Interviewer: The starting design is a 94-residue minibinder against a bacteriocin from Clostridium.

The target is: MLVKFKNIGHSKKNFEKEIEEINYEKMLSCVTPYCCSSASSICFSFTNKEKTKGNVNANFHTIGYFEIVC

The binder is: SNALLSEADELFKDEPPSPAVLAAVARVMERAHRGDSRGLRRMMQEAADEMSPRDRRIYLKALRFQARQYREMTSSPRILRFLDELLRLVDEIQ

This is the structural model for those sequences.
Amino acid sequence: MLVKFKNIGHSKKNFEKEIEEINYEKMLSCVTPYCCSSASSICFSFTNKEKTKGNVNANFHTIGYFEIVC
Amino acid sequence: SNALLSEADELFKDEPPSPAVLAAVARVMERAHRGDSRGLRRMMQEAADEMSPRDRRIYLKALRFQARQYREMTSSPRILRFLDELLRLVDEIQ
Repeated sequence: MLVKFKNIGHSKKNFEKEIEEINYEKMLSCVTPYCCSSASSICFSFTNKEKTKGNVNANFHTIGYFEIVC
Repeated sequence: SNALLSEADELFKDEPPSPAVLAAVARVMERAHRGDSRGLRRMMQEAADEMSPRDRRIYLKALRFQARQYREMTSSPRILRFLDELLRLVDEIQ
């Protein structure tokens, strides 16, 4: 699966990662290099019913976006 | 101006979690990654007892939100059992 990340962190980094399975641990490892926040403050929330788009949140505040491409 | 705010932003914009509340939430969520529910009720209750009524409400709301989002992003039976217990405790703690 290809995941597109947009506006991640303070640097507003855009990048893509190929990952084997969508799970919290894999998603976390993708974004932590670009975040000042601790790993435990990061969560992901889906914004559509298909679970293909969402927000990256740090301490309950949006710090970027993601989209899952088949 | 045209940035989409997340559900988290909307839920907490008028009641942002304090640093102490954020730290308490993080301690719980660090256990979630290991599926370690031992002493979870006591840990949550002790943290909640140290909070004002307002901060306690925000703490429980934040835990509920983060647990629900994590639940949508894991298939681990151990982590799912932890998150289900966490969600039960959020509803029980005064």

How does it sit?

Designer: The binder's opening loop and its first and third helices surround target Phe60, an aromatic loop residue. The third helix also runs along the target strand from Cys43 to Phe46 and reaches target Tyr24 on a helix. These structures and all the binding effects, however plausible, are computed rather than measured.

Interviewer: The first step edits the binder with Ala3Trp, Asp9Ile and Met73Thr. What happens?

Designer: Ala3 has no lasting contact, Asp9 hydrogen-bonds to target His61 and Thr62, and Met73 nestles among target residues including Tyr24, Phe44 and Phe46. The variant is far less likely to bind, by the model. It has no reliable placement, and any of the edits could be responsible.

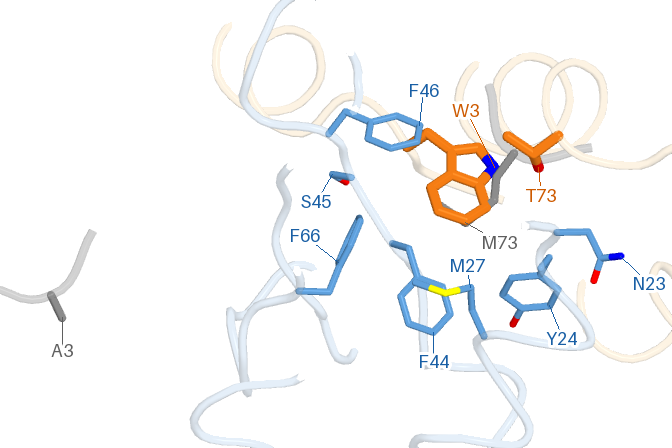
Met73Thr and Ala3Trp, with target Tyr24, Phe44 and Phe46; old side chains are gray, new ones orange and target residues blue. Dashes in these pictures mark polar contacts in a single prediction; only those that persist from model to model count as bonds in the text.

Interviewer: What about Met73Leu alone, against that same aromatic patch?

Designer: This is expected to be a stronger binder, and it becomes the running best. Leucine keeps target Tyr24, Phe44 and Phe46, along with the backbone hydrogen bond to Tyr24. It may fill the patch while giving up less flexibility than methionine must.

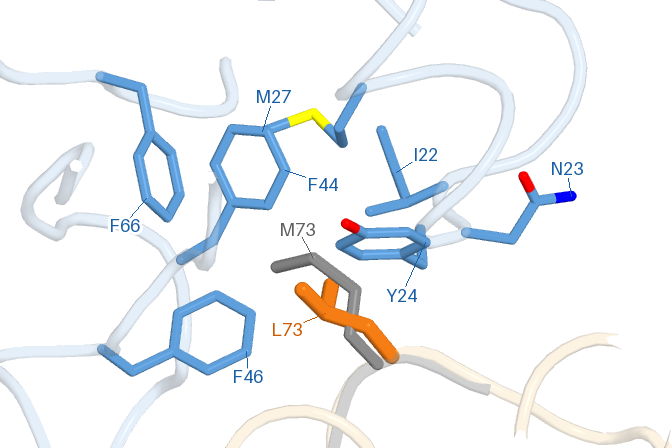
Met73Leu, with target Tyr24, Phe44 and Phe46.

Interviewer: Next come Arg27Lys, Ala62Gly and Pro77Ala.

Designer: Only Ala62 has a steady partner, target Phe60. By the model, binding is less likely. Glycine hardly reaches the ring, so the missing methyl or a looser helix may be the cost, though the edit isn't isolated.

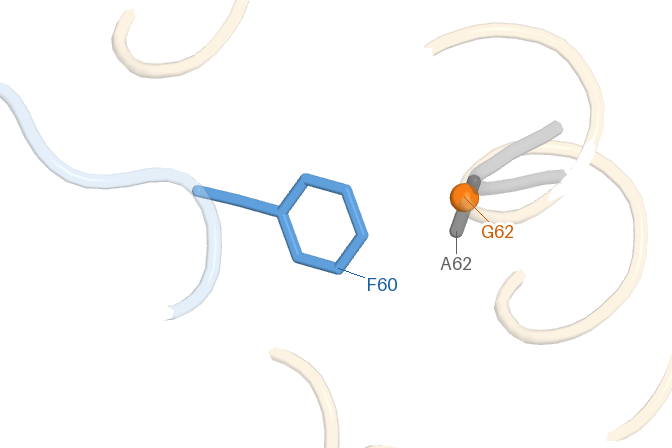
Ala62Gly, with target Phe60.

Interviewer: And Leu11Pro with His33Met?

Designer: Leu11, in the opening loop, has no regular contact, while His33 on the first helix rests against target Tyr24. A weaker binder is expected. Met33 still meets Tyr24 and Pro11 grazes target Phe60, but the loop loses hydrogen bonds to target Asn57 and Tyr65, perhaps with too little in return.

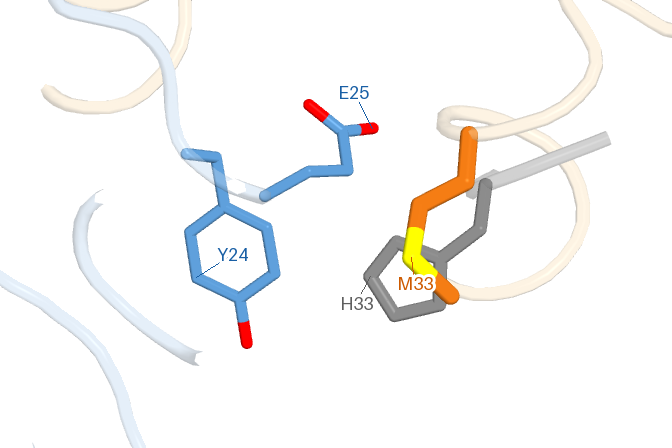
His33Met, with target Tyr24 and Glu25.

Interviewer: Suppose Leu11Pro comes with Gln66Trp.

Designer: Leu11 has no fixed partner, and Gln66 on the third helix touches target Cys43 and Phe60. This pair is more likely to bind, by the model, and both edits join the running best. Trp66 keeps those partners, while Pro11 makes no steady contact. The same loop hydrogen bonds go, but the binder shifts, bringing its Met29 against Phe60 and its Asp9 against target Thr47. A fuller hydrophobic enclosure of Phe60 plausibly helps, though neither edit can take sole credit.

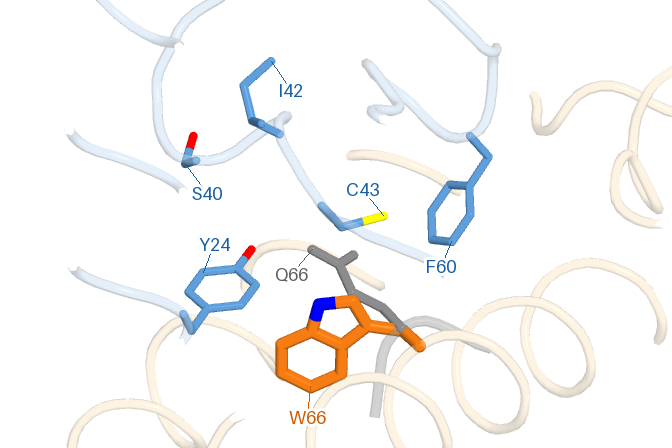
Gln66Trp, with target Cys43 and Phe60.

Interviewer: How do Asp9Tyr and Glu10His fare?

Designer: Asp9 leans on target Thr47, and Glu10 skims target Thr62. The result is expected to be a much weaker binder. Tyr9 only brushes target His61 and Thr62, His10 holds nothing, and the binder moves, parting its Met29 from target Phe60. The loop may help set the whole binder's position.

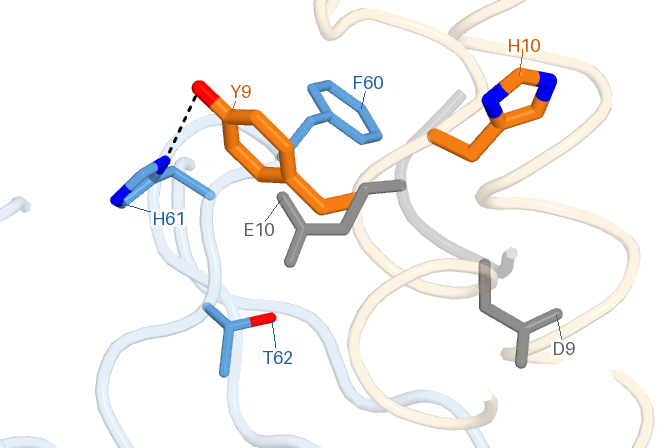
Asp9Tyr and Glu10His, with target Phe60, His61 and Thr62, the old binder overlaid on the new pose.

Interviewer: What does Phe12Leu do?

Designer: Phe12 reaches from the opening loop to target Phe60. With leucine, the design is less likely to bind, by the model. The contact survives, which suggests that a broad aromatic ring suits Phe60 better than a smaller aliphatic side chain.

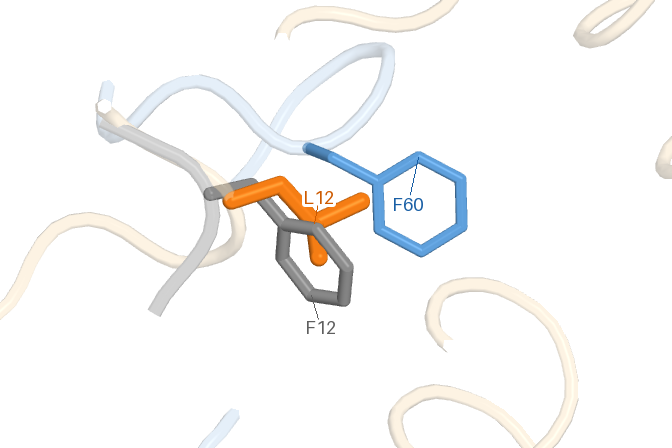
Phe12Leu, with target Phe60.

Interviewer: The next step pairs Gln69Leu with Leu73Ile.

Designer: Gln69 touches target Ser45 and hydrogen-bonds to the backbone of target Phe46, while Leu73 occupies the aromatic patch. The model makes binding far less likely and finds no dependable arrangement. Both new shapes may fit poorly, but there are no contacts to confirm that.

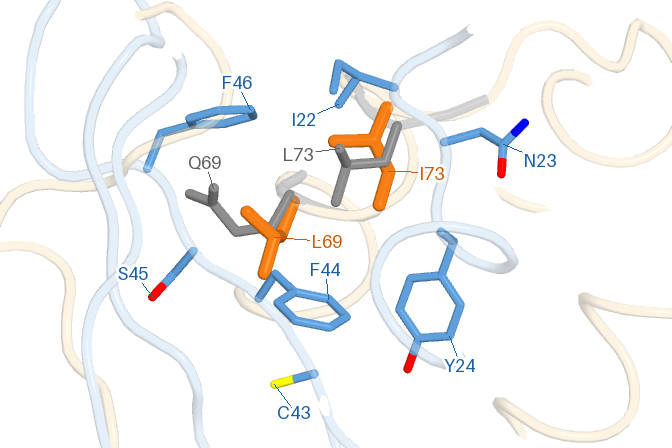
Leu73Ile and Gln69Leu overlaid on the earlier pose, with target Tyr24, Ser45 and Phe46.

Interviewer: What of His33Met, Gln69Ala and Pro77Ala together?

Designer: His33 meets target Tyr24, Gln69 holds target Ser45 and Phe46, and Pro77 has no steady contact. A stronger binder is expected, and all three edits enter the running best. Met33 stays on Tyr24, Ala69 keeps Ser45 without the hydrogen bond to Phe46, and Ala77 remains uninvolved. Binder Leu73 gains target Asn23. A small residue at 69 may let the helix settle closer. The other two edits each appeared in a losing step, but in different company, so the credit stays shared.

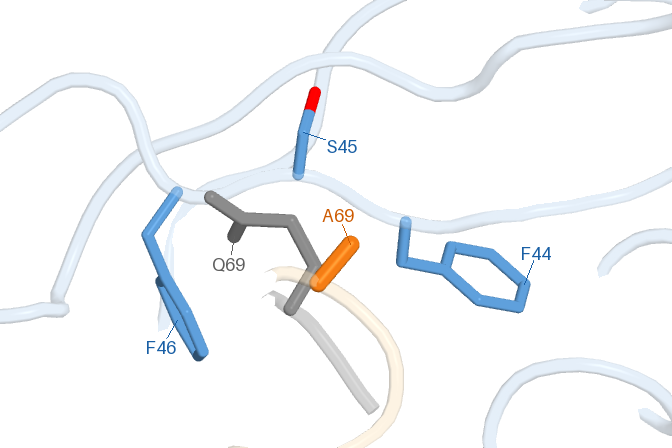
Gln69Ala, with target Phe44, Ser45 and Phe46.

Interviewer: And Leu73Ile by itself?

Designer: Leu73 now contacts target Asn23, Tyr24, Phe44 and Phe46. The isomer is less likely to bind, by the model. It picks up target Ile22 and Met27 but leaves Phe46, and binder Glu72 no longer nestles against target Lys51. Branching next to the backbone probably suits this helical position less well.

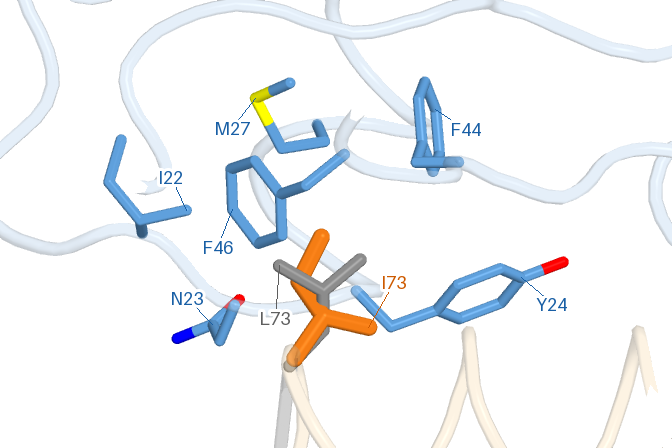
Leu73Ile, with target Ile22, Tyr24, Met27 and Phe46.

Interviewer: Then Asp9Ser and Phe65Arg?

Designer: Asp9 touches target Thr47, and its backbone hydrogen-bonds to target Asn55. Phe65 spans target Ser45 and Phe60. This is expected to be a far weaker binder, with no trustworthy placement. Putting a charge into the hydrophobic wall around Phe60 is a plausible cause, although the loop edit may contribute.

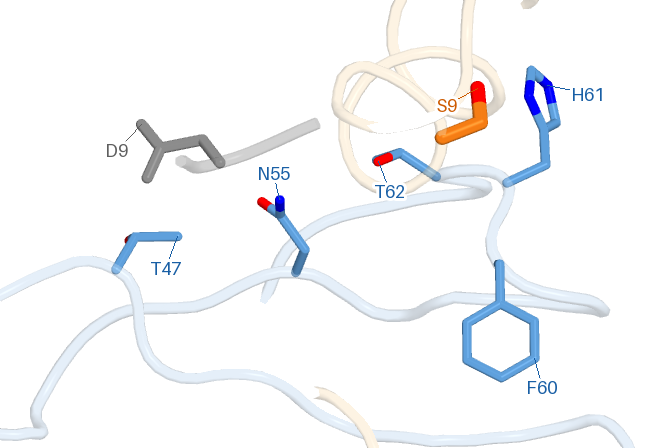
Asp9Ser overlaid on the earlier pose, with target Thr47 and Asn55.

Interviewer: Consider Met29His, Trp66Tyr and Ala69Leu.

Designer: Met29 and Trp66 both flank target Phe60, and Ala69 faces target Ser45. Binding becomes much less likely, by the model, and the docking is uncertain. More polar neighbors may suit Phe60 poorly, or leucine may crowd the target strand.

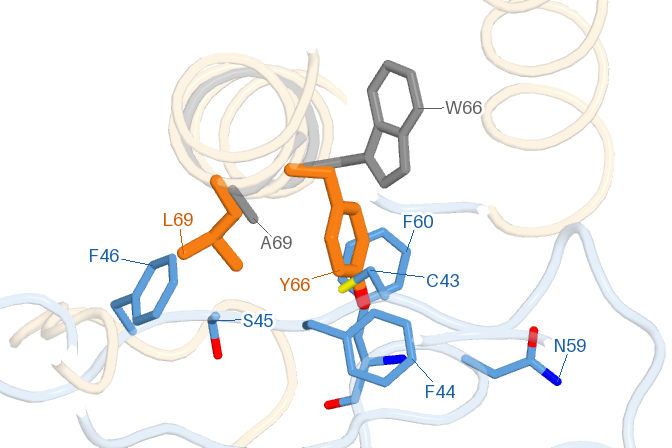
Trp66Tyr and Ala69Leu overlaid on the earlier pose, with target Cys43, Ser45 and Phe60.

Interviewer: What follows from Glu10Pro with Trp66Met?

Designer: Glu10 lightly touches target Thr62 and Tyr65, and Trp66 covers target Cys43 and Phe60. The expectation is a much weaker binder. Met66 keeps both partners and Pro10 meets target Asn57 and Phe60, but binder Asp9 loses its hold and binder Met29 leaves Phe60. Proline may redirect the loop, while methionine offers less surface than tryptophan.

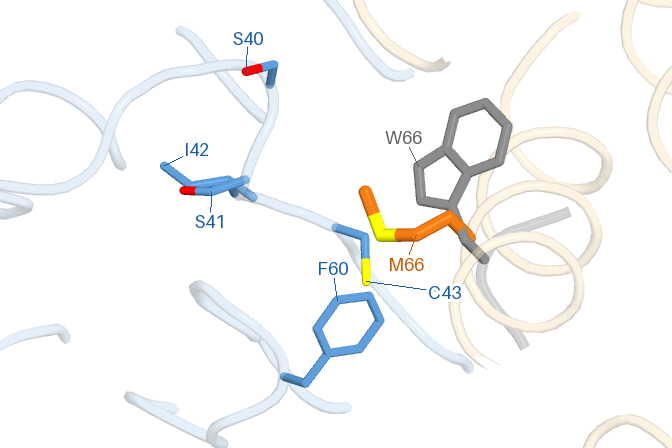
Trp66Met, with target Cys43 and Phe60.

Interviewer: How about Tyr70Ile and Glu72Ile, on the third helix?

Designer: Tyr70 lies against target Tyr24, while Glu72 touches target Phe46 and forms a salt bridge with target Lys51. By the model, this variant is far less likely to bind. No convincing complex emerges, possibly because an aromatic contact and a charge pair go at once.

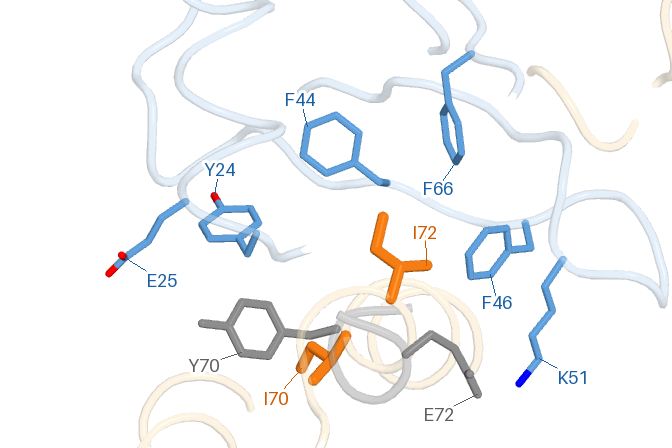
Glu72Ile and Tyr70Ile, with target Tyr24, Phe46 and Lys51.

Interviewer: And Glu10Ser alone?

Designer: Glu10 makes only glancing contact with target Thr62 and Tyr65. Serine is expected to give a weaker binder. It adds a hydrogen bond to the Thr62 backbone, but binder Asp9 loses its bond to target Asn55. The trade seems unfavorable, so judge a new hydrogen bond alongside what its neighbors lose.

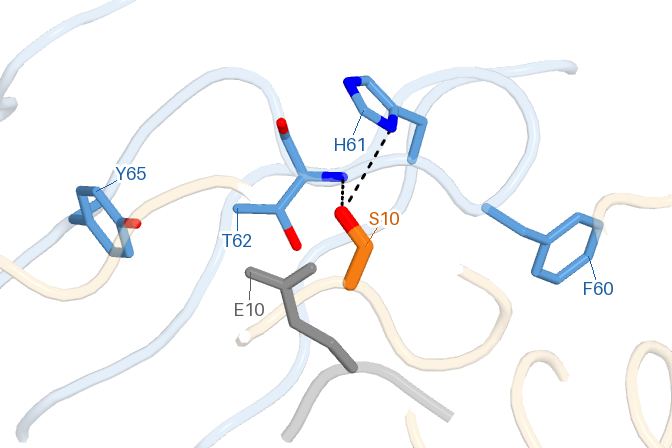
Glu10Ser, with target Thr62 and Tyr65.

Interviewer: Another step combines Tyr70Met, Glu72Arg and Leu73Ile.

Designer: Tyr70 and Leu73 share target Tyr24, and Glu72 pairs with target Lys51. The model rates this less likely to bind. Met70 and Ile73 stay on Tyr24, and Arg72 hydrogen-bonds to the target backbone at Asn48 and Lys49. However, the salt bridge goes, as does binder Asp9's bond to target Asn55. Those losses may matter, though Leu73Ile was unfavorable even alone.

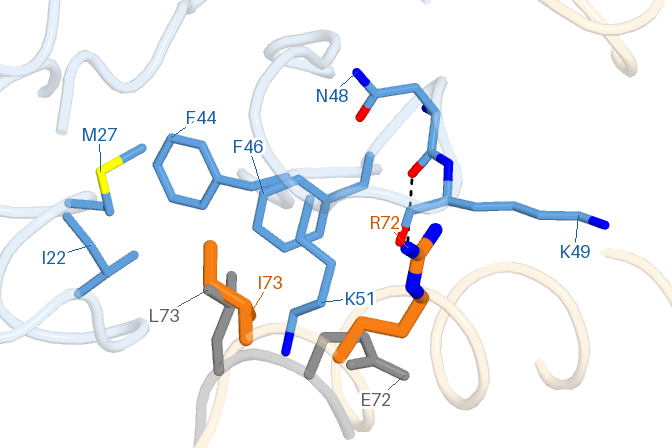
Leu73Ile and Glu72Arg, with target Phe46, Asn48, Lys49 and Lys51.

Interviewer: What happens with Ala62Ser, Phe65Thr and Leu73Arg?

Designer: Ala62 and Phe65 border target Phe60, and Leu73 fills the patch by target Tyr24. A far weaker binder is expected, and it cannot be placed reliably. Polar or charged groups probably disrupt both hydrophobic sites, since burying them means stripping away water.

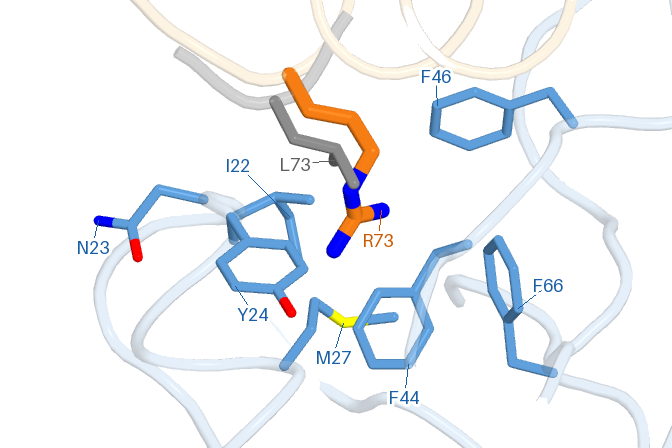
Leu73Arg overlaid on the earlier pose, with target Tyr24, Phe44 and Phe46.

Interviewer: And Ala62Gly with Leu73Met?

Designer: Ala62 offers its methyl to target Phe60, and Leu73 sits among the aromatic patch's rings. This is much less likely to bind, by the model. Met73 stays in the patch, but Gly62 scarcely meets Phe60, and the binder shifts, taking its Pro17 and Met29 off that ring. The enclosure seems to loosen, and an earlier favorable edit is also undone.

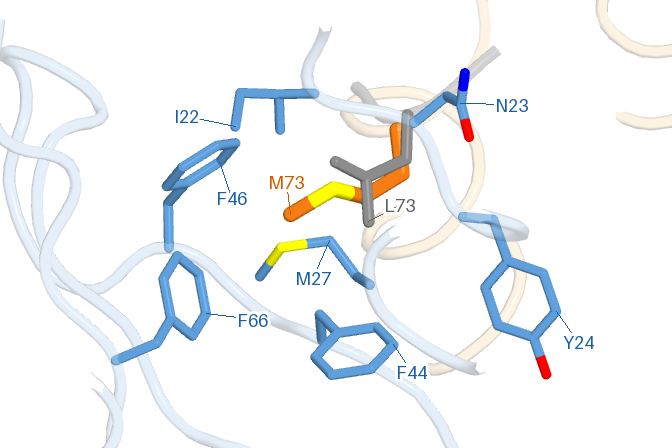
Leu73Met, with target Tyr24, Phe44, Phe46 and Phe66.

Interviewer: Which design is best overall?

Designer: The one carrying Leu11Pro, His33Met, Gln66Trp, Gln69Ala, Met73Leu and Pro77Ala, which is expected to be a far stronger binder than the start.

Its sequence is: SNALLSEADEPFKDEPPSPAVLAAVARVMERAMRGDSRGLRRMMQEAADEMSPRDRRIYLKALRFWARAYRELTSSARILRFLDELLRLVDEIQ

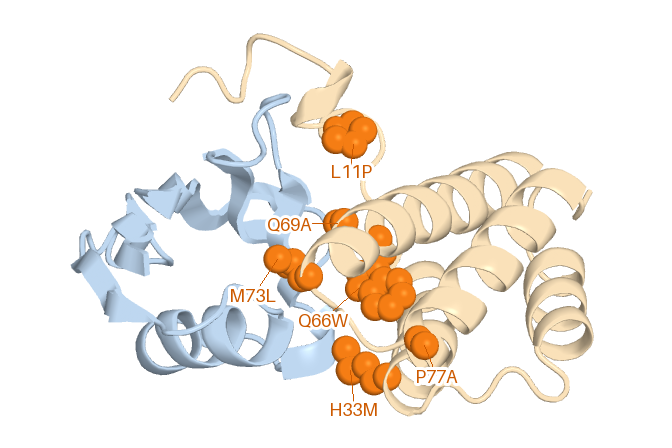
The final complex, with the target pale blue, the binder pale orange and side chains that differ from the start as orange spheres.

Interviewer: So what does this target want from a binder?

Designer: The predictions favor two hydrophobic sites. One encloses target Phe60 with binder Phe12, Pro17, Leu22, Val25, Met29, Ala62, Phe65 and Trp66, so aromatics at 12, 65 and 66 and a methyl at 62. The other sets binder Leu73 against target Tyr24, Phe44 and Phe46, with binder Met33 and Tyr70 also covering Tyr24. Along the target strand, they favor a small binder Ala69 and an acidic binder Glu72 paired with target Lys51. In the binder's loop, they favor keeping Asp9 and Glu10.

The clearest preferences come from single edits: leucine over methionine or isoleucine at 73, phenylalanine over leucine at 12, and glutamate over serine at 10. More tentatively, the combined edits argue against glycine at 62, leucine at 69, losing the salt bridge, and putting polar or charged side chains into either hydrophobic site.